# Swapping residues in a nanobody against ribosomal protein L6

The target was the archaeal 50S ribosomal protein L6.

Target sequence: MVQKTYSLEVELPEGVTANVHGNSLIVKGPKGEIKRDIENPRFAMKADAKIVSLALKSGLKQSQRDKMHINSYQSHIKNLINGVIHGYTAKLKVCSGHFPMTVTIDTNGKFAVKNFLGEKVPRTVNVKHGAKVDVQGDIITVTGLDKEIVGQTAADLEQLTRITNRDRRIFQDGIYITKKPGEE

Starting nanobody: ELQLVESGGGLVQAGGSLTVSCAASGRTIRLFRMGWSRQAPGKERELVAGIRADGDTKYADSVKGRFTISRDNAKNTLYLQMNSLKPEDTAMYYCAARDIFFYGYVDKWTFDYWGQGTQVTVSG

A model of the two together, with the target as the first chain:
Amino acid sequence: MVQKTYSLEVELPEGVTANVHGNSLIVKGPKGEIKRDIENPRFAMKADAKIVSLALKSGLKQSQRDKMHINSYQSHIKNLINGVIHGYTAKLKVCSGHFPMTVTIDTNGKFAVKNFLGEKVPRTVNVKHGAKVDVQGDIITVTGLDKEIVGQTAADLEQLTRITNRDRRIFQDGIYITKKPGEE
Amino acid sequence: ELQLVESGGGLVQAGGSLTVSCAASGRTIRLFRMGWSRQAPGKERELVAGIRADGDTKYADSVKGRFTISRDNAKNTLYLQMNSLKPEDTAMYYCAARDIFFYGYVDKWTFDYWGQGTQVTVSG
């Protein structure tokens, strides 16, 4: 008796299309287009006008590792579909004590924090491609189509003001995530 | 989590019309395949109408041409317009949903979320 191969099928919602090009899934929707590479030689990926499918290749015996991978791929594809429909947003808050910090983002994507705990050399990080950072007062907004890029960008900004040699009960200055991507 | 609440059921004369509604909350139905199922006393639950996330519809032969399923993603609501009602249509009508992600074949009309139902009674 032939056992059914382990597979995932995703029904594409209205306004969303997908194409497979090599190991890349390209998803298009109202907010734009995003590409994700899904490189696993044990799985075959196909897309048509209505369905994206990902299945274990013929003749392979399924394993627990294969189940783990296809569950991860399901999450990735779900995030791509949500991203091209709604986009993702993360928010951060600037918290200053005695030394008011100045937070800027330039047109080249360089994010800078000046006067952090009185430091004379600004702390900087380059914002990843696919994310947009906006600063309004003490609120920082990170937007983009790719949940992982938005999340990592927010994490990079938060980590920029980490304090390693101080008692955090006394030194609470920093940039802190207040809303992760995909949260309400 | 997705929650589904039906309304609009009631008593109607044979040949009449009725619209039942399903209000969804907790999550948007845009990423769900939706459907209406019914169960008459002493009978098994049967799919009456389904609608895919892309808008494609399916109907049971017994209601084809008389019933229309529709969805309004902006209002997060599913509808079933029932025309030319017959006493055989008397049943509890259930709203149902399934995530667009499906292990196995997409063509299956199975559901993970169900409402409590609304009674439709058609008198001769």

Every structure here is a computed model, and every binding outcome is a prediction rather than a measurement.

## R30M and F101M

In the starting nanobody, the first baseline, R30 in CDR1 rested on the target's I85, while F101 in CDR3 lay against target V10, Q74, I77 and K78. With both changed to methionine, the modelled interaction got weaker, and no reliable pose emerged. A flexible chain may fill that patch less well than a ring, though either swap could be responsible.

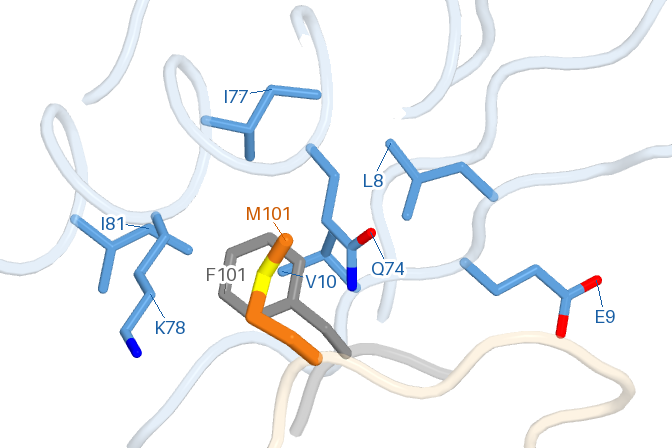
F101M, with the old side chain gray, the new one orange and target residues including V10, Q74 and K78 blue. Here and below, any dashes link polar atoms that lie close in one sampled model; some don't hold up in repeat predictions, and the text doesn't count them.

## R30K, D54N and R98E

R30 touched target I85, D54 in CDR2 formed a salt bridge with target K50 while sitting near the like-charged E11, and R98 had no steady partner. Swapping all three weakened the modelled interaction. The variant could not be placed with confidence, leaving the cause open.

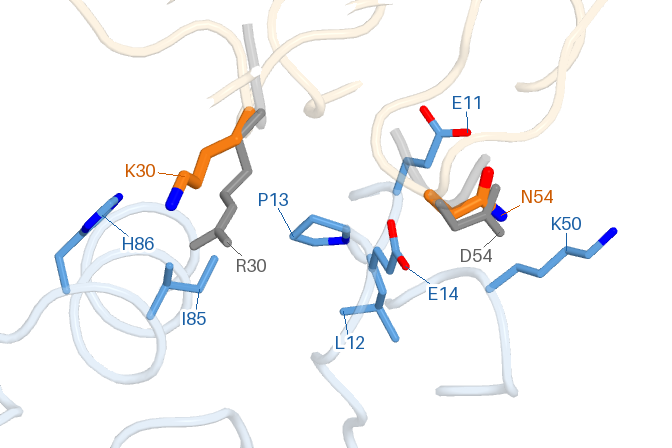
D54N and R30K with target E11, K50 and I85.

## F102N and Y103L

F102 made a backbone hydrogen bond with target E9, and Y103 hydrogen-bonded to target N71 and Q74. The modelled interaction came out weaker, without a dependable pose. Losing two neighboring rings may have cost CDR3 packing or shape.

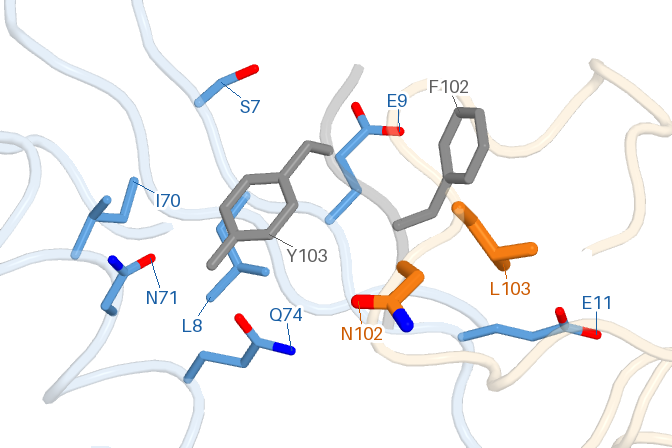
Y103L and F102N, laid onto the baseline pose, near target E9, N71 and Q74.

## Y105R and V106F

Y105 only grazed target E9, whereas V106 bonded to it through the backbone and lay against target E9 and I51. This pair made the modelled interaction stronger, and the variant became the baseline.

R105 still only brushed E9. F106 kept the backbone bond and spread across target E11, K50 and I51, suggesting that the larger side chain helped, though it was not tested alone. Binder F101 traded target I77 for I81 and gained a backbone bond to Q74. Meanwhile, binder R52 lost its salt bridge to E11, and F102 its bond to E9.

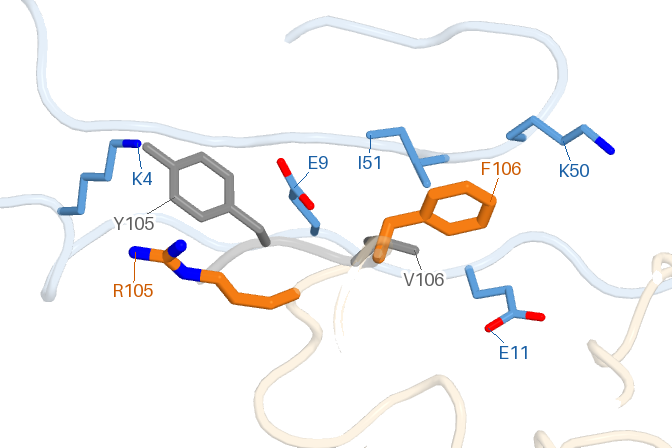
V106F and Y105R with target E9, E11, K50 and I51.

## A53V and I100P

A53 and I100 each made a backbone hydrogen bond to target E11 and touched target P13. The modelled interaction became much weaker, with no trustworthy pose. Proline lacks a backbone NH and may have broken the pairing with the target strand, while valine may have crowded it.

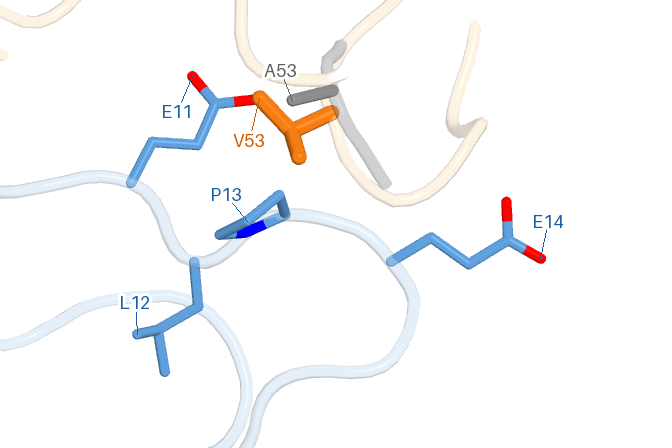
A53V, laid onto the baseline pose, beside target E11 and P13.

## R30S and D54E

In this baseline, R30 contacted target I85 and H86, and D54 still paired with target K50. The swaps gave a weaker modelled interaction. The nanobody adopted a different pose, with S30 bonding through its backbone to target K93 and E54 meeting target K91 and T178. The move hints that the original site had become less favorable.

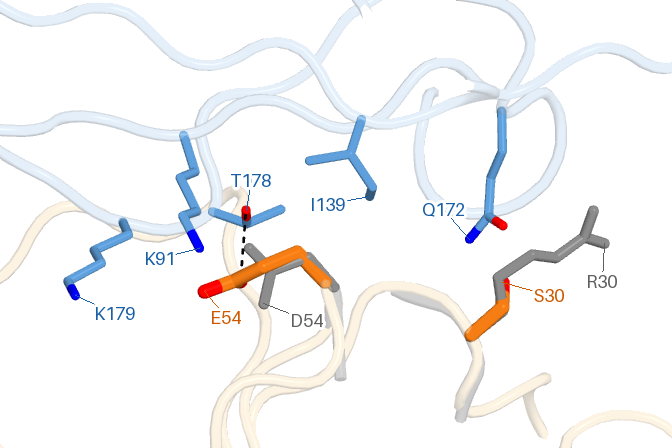
D54E and R30S near target K91 and T178, with the old binder laid onto the new pose.

## I100K, G104A and F106Q

I100 lay along target E11 and P13, G104 skimmed target E9, and F106 covered target E11, K50 and I51. The modelled interaction weakened sharply, and the pose was uncertain. Replacing two hydrophobic side chains with polar ones plausibly undid the packing along the strand.

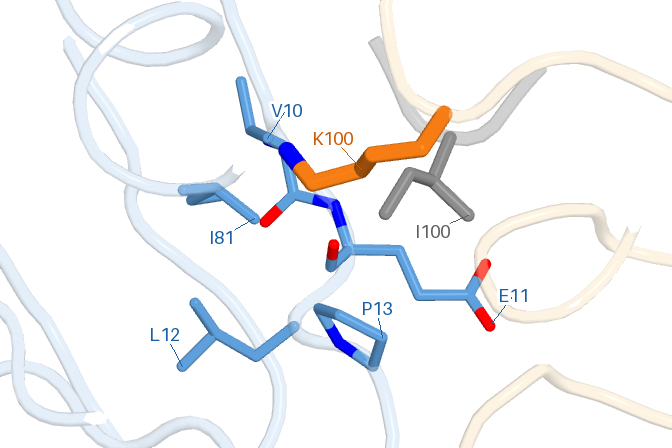
I100K, laid onto the baseline pose, near target V10, E11 and P13.

## D54N, F101M and G104P

D54 paired with target K50, F101 nestled against target V10, K78 and I81, and G104 lightly touched target E9. A much weaker modelled interaction followed, with no convincing pose. D54N and F101M had each appeared in milder losses, so proline may have strained the loop, or the costs may have added up.

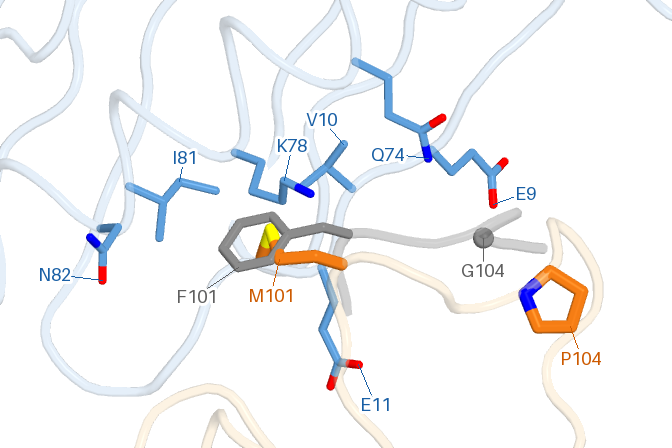
F101M and G104P with target E9, V10, K78 and I81.

## D54S, Y103F and F106H

D54 sat near both K50 and E11 of the target, Y103 by now only grazed target Q74, and F106 lay over target E11, K50 and I51. The modelled interaction got much stronger, making this variant the new baseline.

S54 gave up the salt bridge but also removed a negative charge near E11. F103 settled against target L8, I70 and Q74, a largely hydrophobic patch that may suit a ring without a hydroxyl. H106 kept the backbone bond to E9 and added another hydrogen bond to it. In the binder, R52 regained its bridge to E11 and F102 its bond to E9, although A53 and F101 lost backbone bonds to E11 and Q74, respectively. Any of the swaps could have contributed.

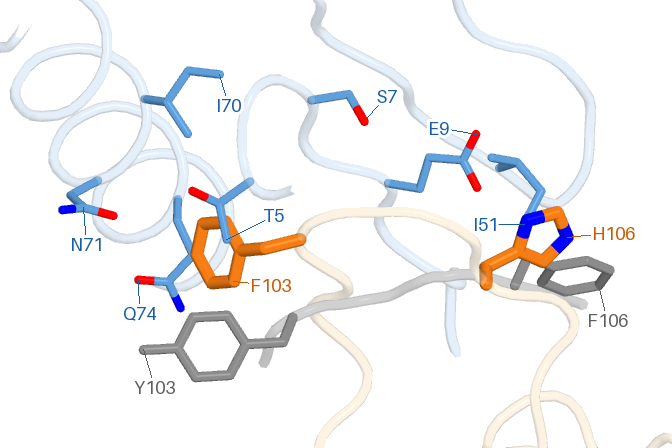
Y103F and F106H with target E9, I51, I70 and Q74.

## R30L and F103G

R30 leaned on target I85, and F103 on target L8, I70 and Q74. Replacing them left the modelled interaction weaker. L30 still reached I85 and added target H86, but G103 made only a backbone bond to target T5, and H106 lost its backbone bond to E9. The missing ring seems the likelier cause.

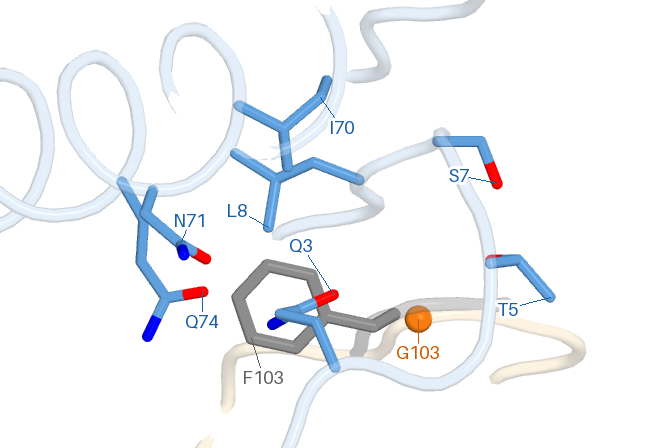
F103G with target T5, L8, I70 and Q74.

## R33K and D56Y

Both old residues formed salt bridges, R33 with target E11 and D56 with target K50. The modelled interaction was far weaker afterward. Neither replacement held a steady contact, and binder H106 lost target I51 and its backbone bond to E9. Lysine kept the charge but perhaps lacked arginine's reach, and tyrosine had no charge to offer K50.

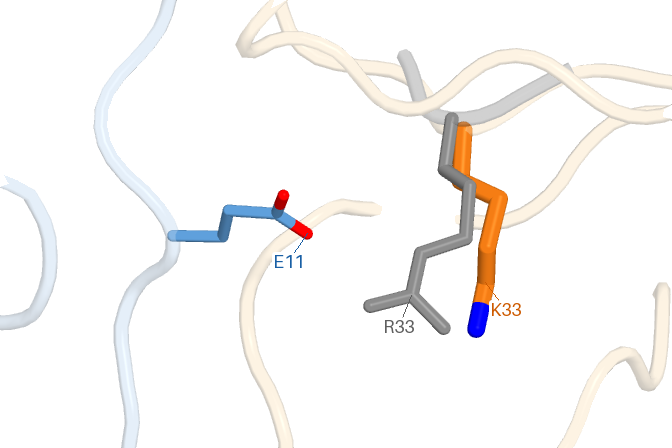
R33K beside target E11.

## R30G, F101G and F102D

R30 touched target I85, F101 contacted target L8, V10, Q74 and K78, and F102 ran along target E9. Together, these swaps weakened the modelled interaction. G30 barely reached target P13, and G101 made only a backbone bond to Q74. Binder D102 and D99 both formed salt bridges with K78, which may have partly offset the lost packing.

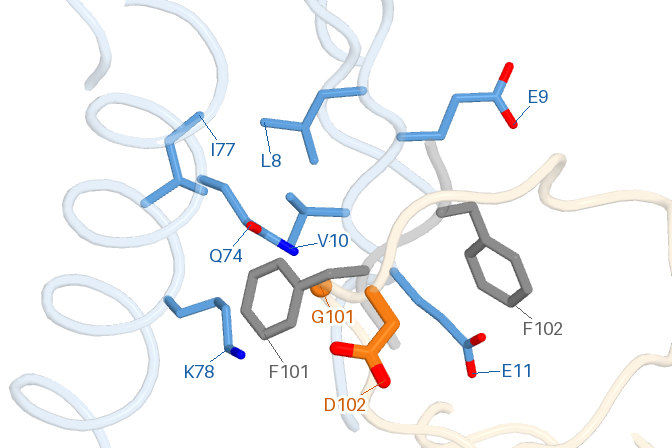
F101G and F102D with target E9, V10, Q74 and K78.

## R52K and A53Y

R52 formed a salt bridge with target E11, while A53 sat against target P13 and paired with the backbone of E14. The modelled interaction turned much weaker, and no pose was credible. Tyrosine was probably too large for alanine's place, and lysine may have been a poor substitute for arginine.

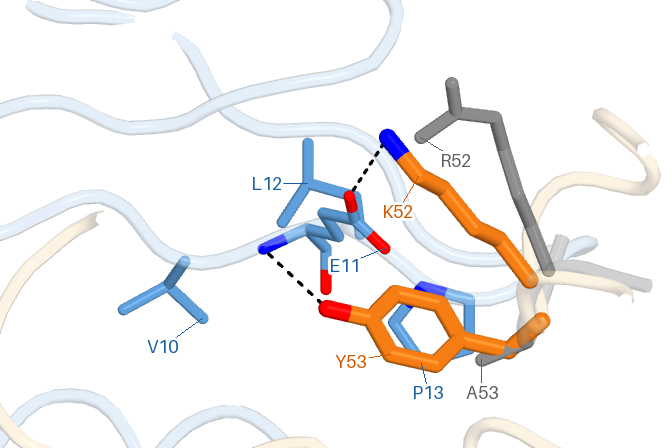
A53Y and R52K with target E11, L12 and P13.

## L31I, A53H and H106N

L31 touched target P13 and I81, A53 also met P13, and H106 held target E9 and I51. This variant's modelled interaction was far weaker, its placement unresolved. Crowding at position 53 would again fit, though the other swaps may have mattered too.

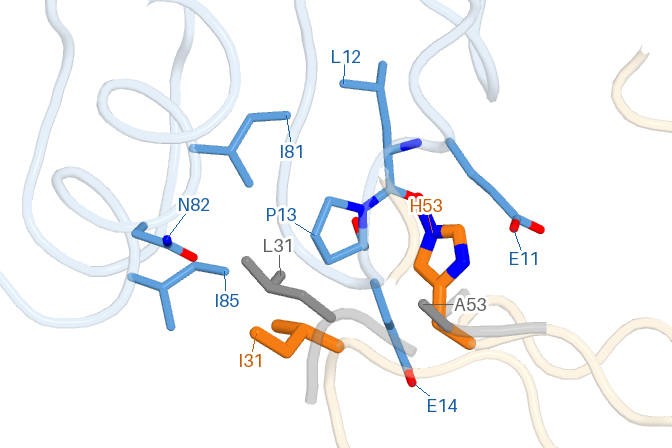
A53H and L31I with target P13, E14 and I81.

## R33E and F103Y

R33 paired with target E11, and F103 lay on target L8, I70 and Q74. The swaps greatly weakened the modelled interaction and left no reliable pose. Glutamate at 33 would be expected to repel E11, and the restored hydroxyl may have disturbed the ring's fit.

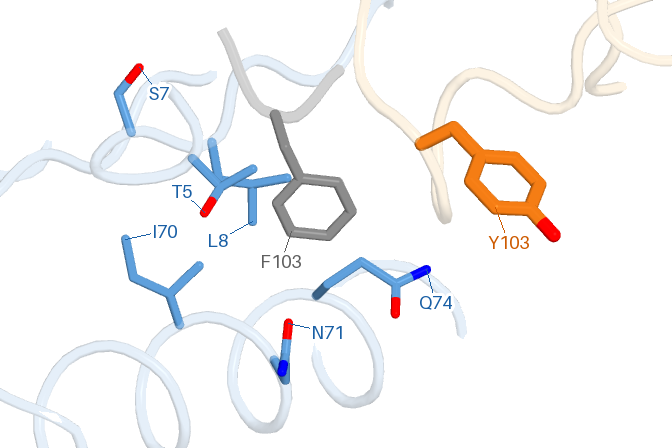
F103Y, laid onto the baseline pose, near target L8, I70 and Q74.

## A53T and F102V

A53 and F102 both paired with the target's backbone, at E14 and E9 respectively. The result was a much weaker modelled interaction with no settled pose. Like valine, tyrosine and histidine before it, threonine may have been too bulky at 53, although none was tested alone.

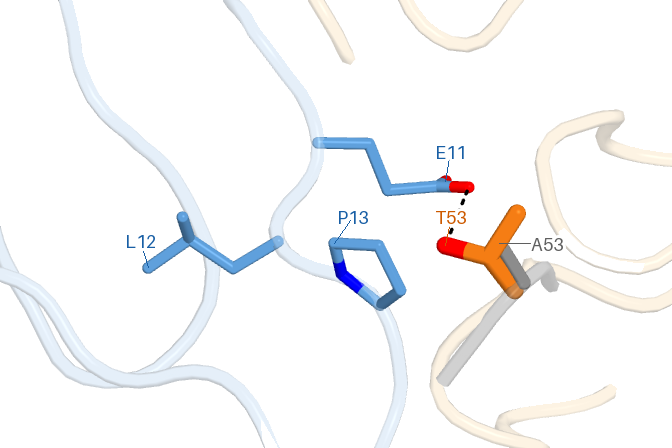
A53T beside target E11, L12 and P13.

## R33L, R52N and F101K

R33 and R52 both bridged to target E11, and F101 occupied the patch around target L8 and V10. The modelled interaction got far weaker, and the nanobody found no clear position. Likely costs were the loss of both arginines and a new positive charge near target K78.

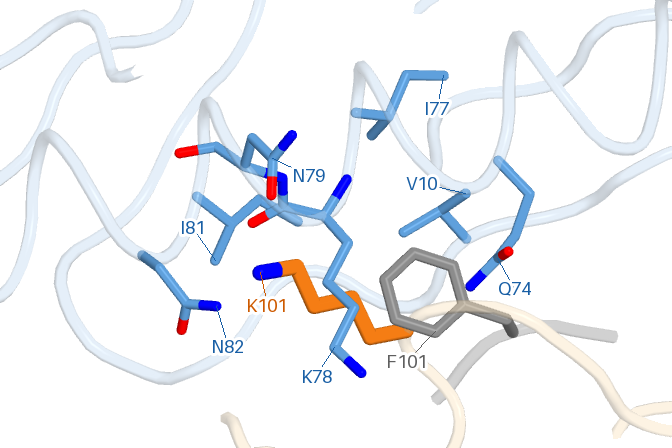
F101K, laid onto the baseline pose, near target V10, Q74 and K78.

## R30M, I100Y and H106L

R30 rested on target I85, I100 on target V10 and E11, and H106 hydrogen-bonded to target E9. With these swaps, the modelled interaction weakened greatly.

The pose shifted. M30 kept I85 and Y100 bonded to the backbone of E11, but L106 touched E9 without hydrogen bonding. Binder F102 also let go of E9, and F101 of target L8, suggesting that CDR3 had slipped out of line with the strand.

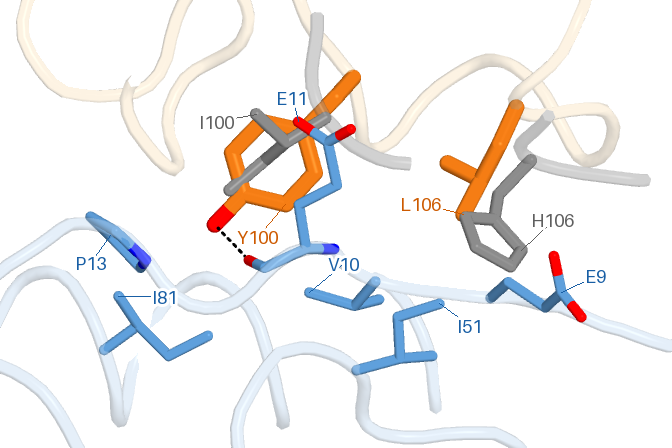
I100Y and H106L with target E9, V10, E11 and I51.

## What the predictions favor

The best design carried D54S, Y103F, Y105R and V106H, the last by way of phenylalanine. Its modelled interaction was much stronger than the starting nanobody's, and its interface was predicted with moderate confidence.

Final sequence: ELQLVESGGGLVQAGGSLTVSCAASGRTIRLFRMGWSRQAPGKERELVAGIRASGDTKYADSVKGRFTISRDNAKNTLYLQMNSLKPEDTAMYYCAARDIFFFGRHDKWTFDYWGQGTQVTVSG

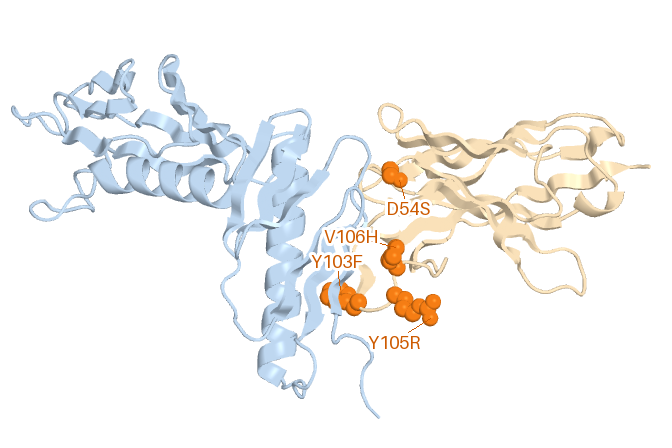
The final complex, with the target pale blue, the binder pale orange and the changed side chains as orange spheres.

Because swaps always came in groups, each position's preference is an inference. The predictions favor a CDR3 that follows the target's strand, with binder I100 and F102 pairing with the backbones of E11 and E9, and histidine at 106 adding a hydrogen bond to E9. Phenylalanines at 101 and 103 suit the surface between that strand and the helix, around target L8, V10, I70, Q74 and K78.

Around this core, they favor binder arginines at 33 and 52 for target E11, aspartate at 56 for target K50, a small alanine at 53 against target P13, and a small neutral serine at 54. They argue against bulk at 53, negative charge facing E11, proline in CDR3, and stripping the rings from 101 or 103.